# Nanobody designs against a hemerythrin-like protein

The target is a Campylobacterota protein containing a hemerythrin-like metal-binding domain.

Target sequence: MEFYMIELNTIPLVPIDSMNETHLEEVEIINTLLTQLQAKADFVVISKTFEELLEHMQEHFATEEKMMQDAHYPSFRMHKADHDKVLNETRYAEMEWRNRKEIDALKAYFEEEILTWLDQHIKAMDTPMADFLGTKHARYGL

Starting nanobody, numbered sequentially along the chain: QVQLVESGGGLVQAGGSLRLSCAASGSTSGARSRGWYRQAPGKQRELVAAILRTGNAYYADSVKGRFTLSRDNAKNTVYLQMNSLKPEDTAVYYCNVRKGQRYWGQGTQVTVSS

Predicted starting complex, target first:
Amino acid sequence: MEFYMIELNTIPLVPIDSMNETHLEEVEIINTLLTQLQAKADFVVISKTFEELLEHMQEHFATEEKMMQDAHYPSFRMHKADHDKVLNETRYAEMEWRNRKEIDALKAYFEEEILTWLDQHIKAMDTPMADFLGTKHARYGL
Amino acid sequence: QVQLVESGGGLVQAGGSLRLSCAASGSTSGARSRGWYRQAPGKQRELVAAILRTGNAYYADSVKGRFTLSRDNAKNTVYLQMNSLKPEDTAVYYCNVRKGQRYWGQGTQVTVSS
Repeated sequence: MEFYMIELNTIPLVPIDSMNETHLEEVEIINTLLTQLQAKADFVVISKTFEELLEHMQEHFATEEKMMQDAHYPSFRMHKADHDKVLNETRYAEMEWRNRKEIDALKAYFEEEILTWLDQHIKAMDTPMADFLGTKHARYGL
Repeated sequence: QVQLVESGGGLVQAGGSLRLSCAASGSTSGARSRGWYRQAPGKQRELVAAILRTGNAYYADSVKGRFTLSRDNAKNTVYLQMNSLKPEDTAVYYCNVRKGQRYWGQGTQVTVSS
């Protein structure tokens, strides 16, 4: 597979712009990682960026989960389960990276799995969540 | 703690230009993003542009090609160059820094007359 970068303006948007900005930050870290993998950067450099991505994902998911809990969002458990699944898969991918140090395998994982998951997750789960939260705020603001 | 001060707003005719500045006091080292939101009367605050940690910039479709975001790390300042202004760009513009939490300026009014 050829080198792949995501244009920031192609990321699906939801009606809550702080969520959109968090998604932009996350894609920027993913693009940094993909750039380092394409350039065959040093193991330490790639590993630091990967650690940063995992930290950002954890903060991203925790923030959304708190918003859902505070709003009593009916689909909270299903949404959180998808967060937990991808986070566990990404932690497993980091373990594989540290053990095997295989640049092309890690690059393919992000290009084929994580970017696809992010697009689908924003469209299928974050959008209904943001619509629900907007409806609740509008009701209270009336 | 980060404090943000916007400047450069004002009244301008359609087709004109303005340059907004956002000076930060306190460290913005390690900030995940810096940028600009805007809010027109009766509307929700919307993201206009953001510059990410690597220097890569995002622009909302409504401003892409007309607005340019830049930063001067020595002055700890972010700029929004706004060209080809339209009446629809009329809003209070807020600068924003995301460093753990979000920090906001007090806003600067931009008014574009036809």

Every structure and binding outcome here is a computed prediction, and none comes from an assay.

## Design 1

The first change is Tyr58 to Asn in the binder's CDR2, where the ring rests on target Leu8, Asn9 and Leu24. Computed binding goes down sharply from the starting baseline, and no reliable pose emerges. A small polar amide probably cannot cover this leucine patch.

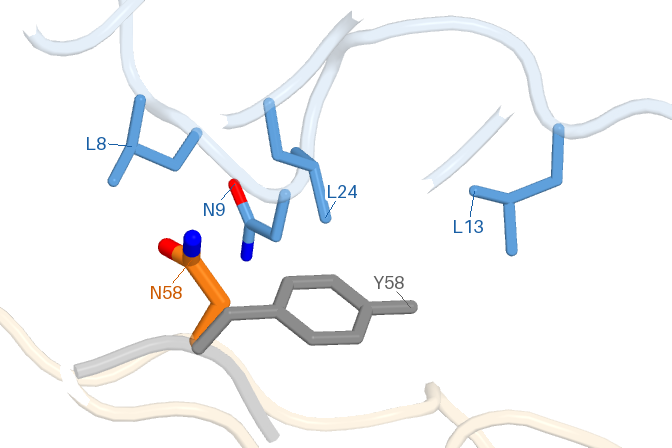
Tyr58 to Asn near Leu8, Asn9 and Leu24, with the old side chain gray, the new one orange and target residues blue. Dashes in these pictures mark polar contacts in a single prediction; some don't hold up in repeat predictions, and the text doesn't count them.

## Design 2

The binder takes Leu52 to Arg and Tyr58 to Phe in CDR2, plus Arg98 to Asp in CDR3. Leu52 lies against target Leu8, Glu25 and Glu28, Tyr58 covers the leucine patch, and Arg98 forms a salt bridge with Glu25.

The design scores far below the baseline, with no dependable pose. Asp98 could repel Glu25 and Arg52 could crowd its site, but the effects cannot be separated.

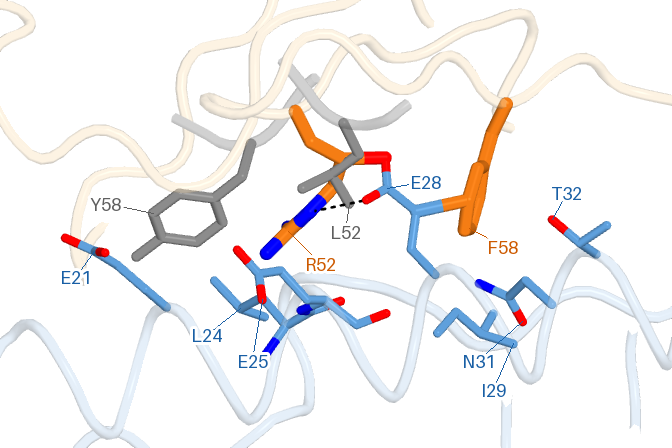
Leu52 to Arg and Tyr58 to Phe, with target Leu24, Glu25 and Glu28.

## Design 3

The change is Ser33 to Arg in CDR1. The serine hydrogen-bonds to target Glu21 and Glu25. Arginine is predicted to impair binding severely, leaving the placement uncertain. Its charge suits the glutamates, so the likely problem is lack of room.

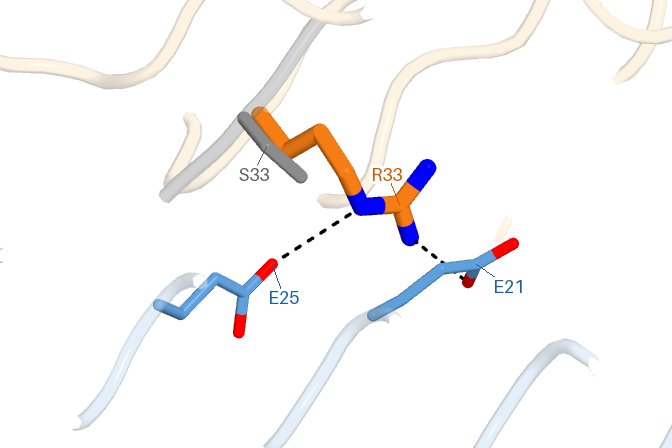
Ser33 to Arg beside target Glu21 and Glu25.

## Design 4

Arg53 to Lys alters a CDR2 residue that forms a salt bridge with target Glu52. Computed binding goes up, and this becomes the baseline. Lysine keeps the bridge, while binder Arg98 gains a hydrogen bond to target His56. The slimmer side chain may let the interface settle, though the contacts give no clear cause.

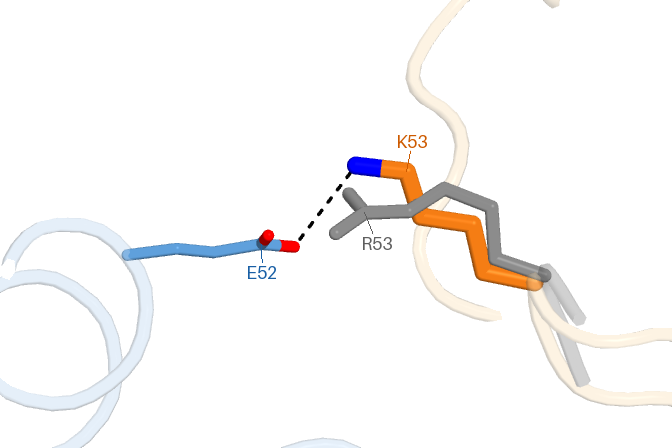
Arg53 to Lys with target Glu52.

## Design 5

Next is Arg32 to Tyr in CDR1. The arginine leans on target Glu25 and His56 and pairs with Glu59. The design is predicted to bind more tightly, so Tyr32 joins Lys53 in the baseline.

The ring gives up the salt bridge but lies across target Glu25, Ile29, Glu52 and His56. Broad packing seems to be worth more here than the charge pair.

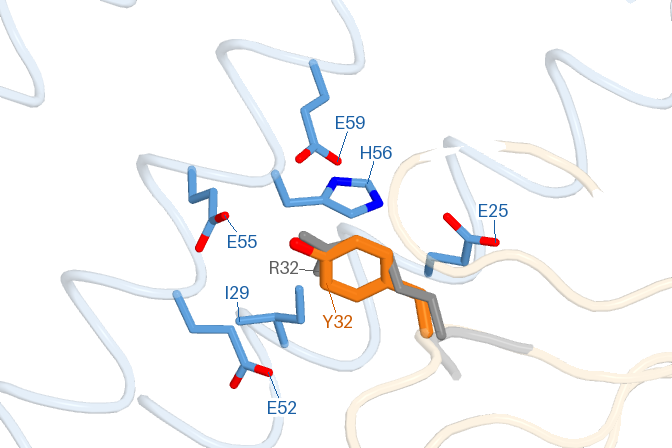
Arg32 to Tyr among target Glu25, Ile29, Glu52, His56 and Glu59.

## Design 6

Ser33 to Thr adds a methyl group to the binder residue that bonds to target Glu21 and Glu25. Computed binding goes down steeply.

Threonine keeps the hydrogen bond to Glu21 but loses the one to Glu25. Binder Tyr37 also loses its bond to the target's Asp17 backbone, and Arg98 its bond to His56. Even a small branch appears to disturb the fit.

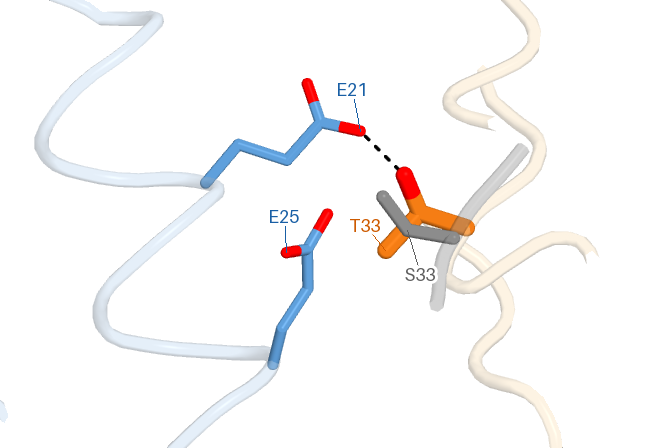
Ser33 to Thr with target Glu21 and Glu25.

## Design 7

Thr54 to Asn changes a CDR2 residue that touches and hydrogen-bonds to target Glu28. The design scores level with the baseline, which stays. Asparagine makes equivalent contacts with target Thr32 instead, probably an even trade.

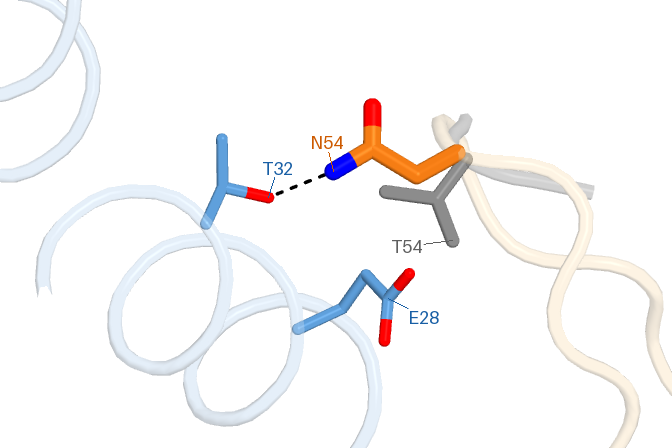
Thr54 to Asn near target Glu28 and Thr32.

## Design 8

This design combines Ser33 to Tyr with Asn96 to Phe and Gly100 to Asp in CDR3. Ser33 bonds to target Glu21 and Glu25, Asn96 only grazes Glu21, and Gly100 brushes Glu59.

The set is predicted to diminish binding greatly, and no convincing pose results. The rings may crowd Glu21 and the aspartate may repel Glu59, but no single cause is established.

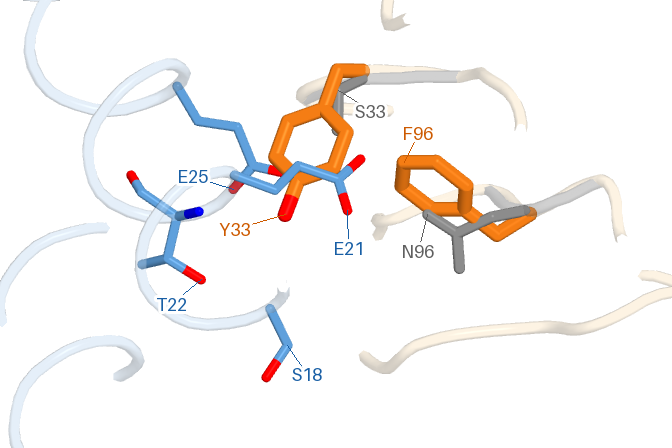
Ser33 to Tyr and Asn96 to Phe, laid onto the baseline pose near target Glu21 and Glu25.

## Design 9

CDR2 receives Lys53 to Arg, Asn56 to Ser and Tyr58 to Trp. In the baseline, Lys53 pairs with target Glu52, Asn56 touches Leu8, and Tyr58 rests on Leu24. Computed binding holds about steady, and the baseline is retained.

Arg53 keeps the salt bridge, Ser56 scarcely reaches Leu8, and Trp58 spreads over Leu8, Leu13 and Leu24. Binder Arg98 loses its bond to target His56, while Asn96 gains one to Glu21. Gains and losses may cancel.

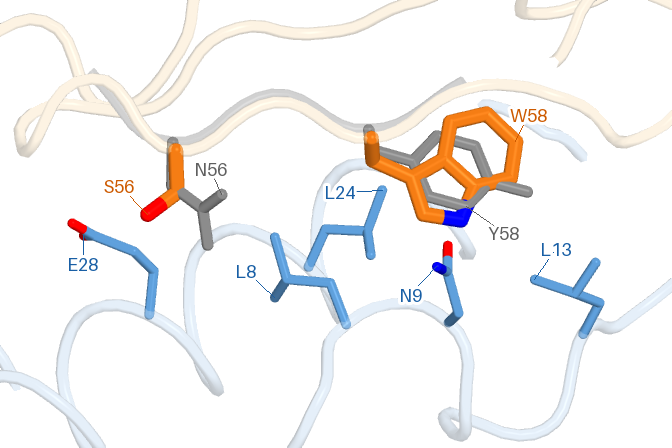
Tyr58 to Trp and Asn56 to Ser with target Leu8, Leu13 and Leu24.

## Design 10

Tyr32 to Met replaces the binder ring lying across target Glu25, Ile29, Glu52 and His56. The design is predicted to bind much more weakly.

Of those partners, methionine keeps only Glu25. Binder Tyr58, Tyr59 and Asp61 pick up target Asn9, while bonds from Tyr37 to Asp17 and Arg98 to His56 disappear. Methionine likely fails because it offers neither tyrosine's flat face nor arginine's salt bridge.

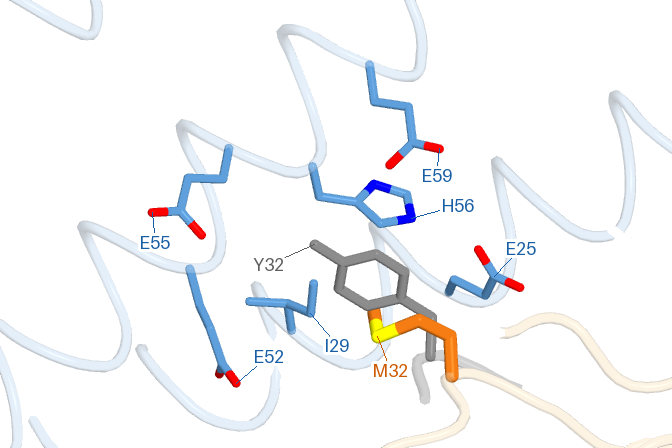
Tyr32 to Met with target Glu25, Ile29, Glu52 and His56.

## Design 11

The changes are Tyr32 to Lys and, in CDR3, Arg98 to Asn and Arg102 to Tyr. Tyr32 covers the surface around target Ile29. Arg98 now pairs with Glu25 and Glu59 and bonds to His56, while Arg102 pairs with Glu21 and bonds to the Ser18 backbone.

This design scores well below the baseline and finds no settled pose. Removing the ring and both arginines plausibly strips away packing and charge pairing together.

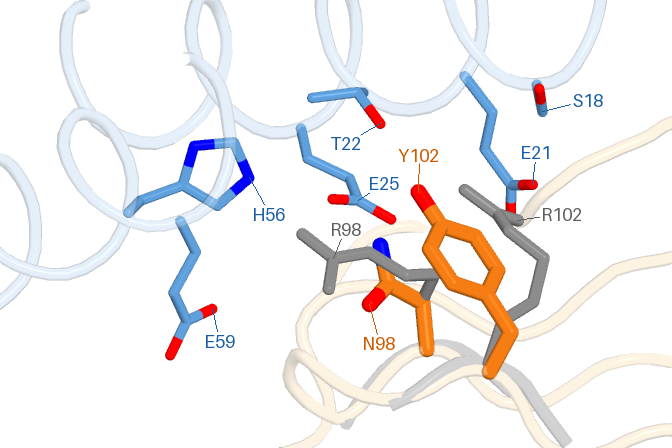
Arg102 to Tyr and Arg98 to Asn, laid onto the baseline pose near target Ser18, Glu21, Glu25 and Glu59.

## Design 12

Ser33 to Asn swaps the binder hydroxyl between target Glu21 and Glu25 for an amide. It is predicted to impair binding heavily.

Asparagine bonds only to Glu25. Binder Tyr32 slips off target Ile29 and Leu52 off Leu24, and Tyr37 loses its Asp17 bond. As with threonine, a larger polar group apparently cannot copy serine's geometry.

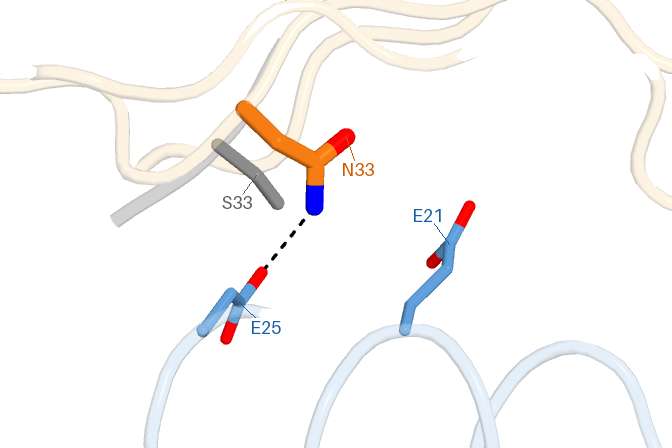
Ser33 to Asn with target Glu21 and Glu25.

## Design 13

Ser33 to His comes with Thr54 to Arg and Asn56 to Val. The original residues contact target Glu21 and Glu25, Glu28, and Leu8, respectively. Computed binding goes down.

His33 bonds to Glu25 but only touches Glu21. Arg54 forms a salt bridge with target Glu52, and both it and Val56 make backbone hydrogen bonds to Glu28. In the binder's framework, Arg45 gains a salt bridge to target Asp17, but Leu47 loses its hold there and Tyr37 its hydrogen bond. The binder seems to shift, and the new contacts do not compensate.

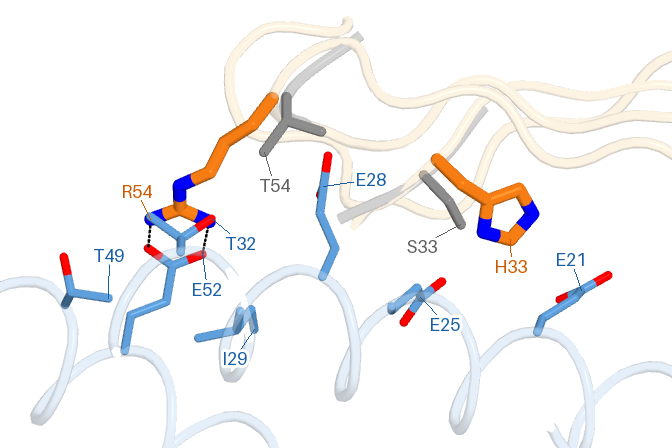
Thr54 to Arg and Ser33 to His with target Glu21, Glu25, Glu28 and Glu52.

## Design 14

The binder takes Ser33 to Gly, Thr54 to Ser and Arg98 to Lys. Ser33 bonds to target Glu21 and Glu25, Thr54 to Glu28, and Arg98 engages Glu25, His56 and Glu59.

The design is predicted to bind far more weakly, with no trustworthy pose. Glycine lacks a hydroxyl and lysine has fewer hydrogen-bond donors than arginine, so either could contribute.

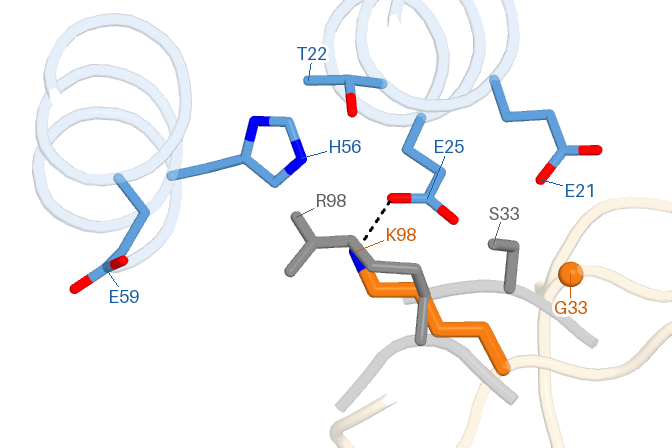
Arg98 to Lys and Ser33 to Gly with target Glu21, Glu25, His56 and Glu59.

## Design 15

Thr54 to Glu changes the binder residue that hydrogen-bonds to target Glu28. Computed binding is essentially unchanged, and the baseline keeps threonine.

Glu54 still touches Glu28, and both it and binder Lys53 make backbone hydrogen bonds there. The acidic tip can probably turn toward solvent, consistent with this position also tolerating asparagine.

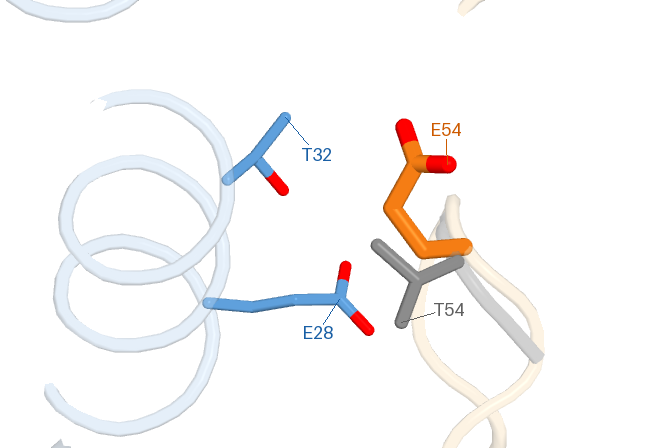
Thr54 to Glu near target Glu28 and Thr32.

## Design 16

Tyr58 to Trp is combined with Gly100 to Lys and Gln101 to Glu in CDR3. Tyr58 rests on target Leu24, Gly100 hardly reaches Glu59, and Gln101 has no stable partner. Together they are predicted to boost binding, and all are carried forward.

Trp58 covers target Leu8, Leu13 and Leu24, Lys100 lies against Glu59, and Glu101 remains unengaged. Binder Asn96 gains a hydrogen bond to Glu21, while Tyr37 loses its bond to Asp17. Wider hydrophobic coverage and a positive charge near Glu59 may both help, but neither is tested alone.

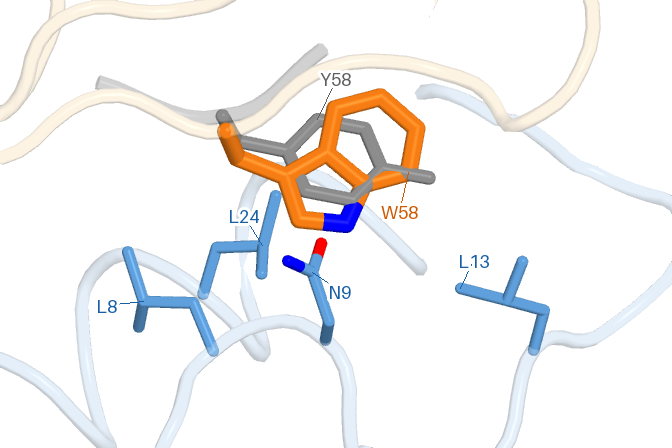
Tyr58 to Trp with target Leu8, Leu13 and Leu24.

## The resulting nanobody

Design 16 is the best overall, carrying Arg32 to Tyr, Arg53 to Lys, Tyr58 to Trp, Gly100 to Lys and Gln101 to Glu. It is predicted to bind far more tightly than the start, with a confidently modelled interface.

Final sequence: QVQLVESGGGLVQAGGSLRLSCAASGSTSGAYSRGWYRQAPGKQRELVAAILKTGNAWYADSVKGRFTLSRDNAKNTVYLQMNSLKPEDTAVYYCNVRKKERYWGQGTQVTVSS

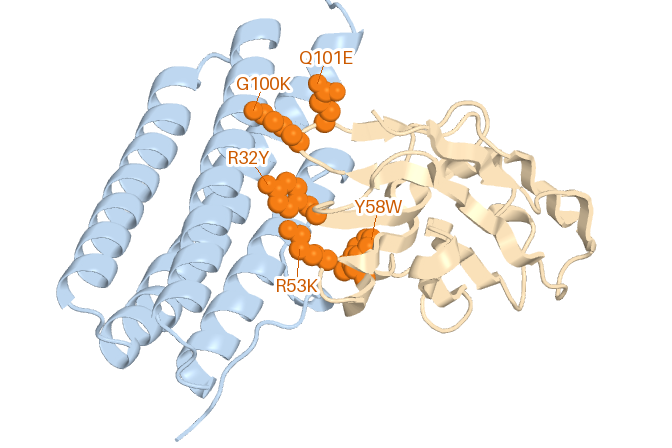
The final complex, with the target pale blue, the binder pale orange and side chains that differ from the start as orange spheres.

## What this target wants from a binder

The predictions favor a binder that matches an acidic, largely helical face while covering its hydrophobic patches. At the center, they favor serine at binder position 33, bonding to target Glu21 and Glu25. Around it, the preferred design pairs Arg102 with Glu21, Arg98 with Glu25 and Lys53 with Glu52, and sets Lys100 against Glu59. Support for positions 98, 100 and 102 comes only from contacts and combined changes.

Aromatic rings are favored at binder position 32, where tyrosine covers target Ile29 and His56, and at 58, where tyrosine or tryptophan meets the leucine patch. Binder Leu52 extends that packing, and framework Tyr37 and Leu47 hold target Asp17 and Glu21. Position 54 accepts varied polar residues.

The predictions argue against replacing Ser33, even conservatively, against methionine at 32 or a small polar residue at 58, and more tentatively against losing the CDR3 arginines. Positive charge appears to help only where the side chain also fits.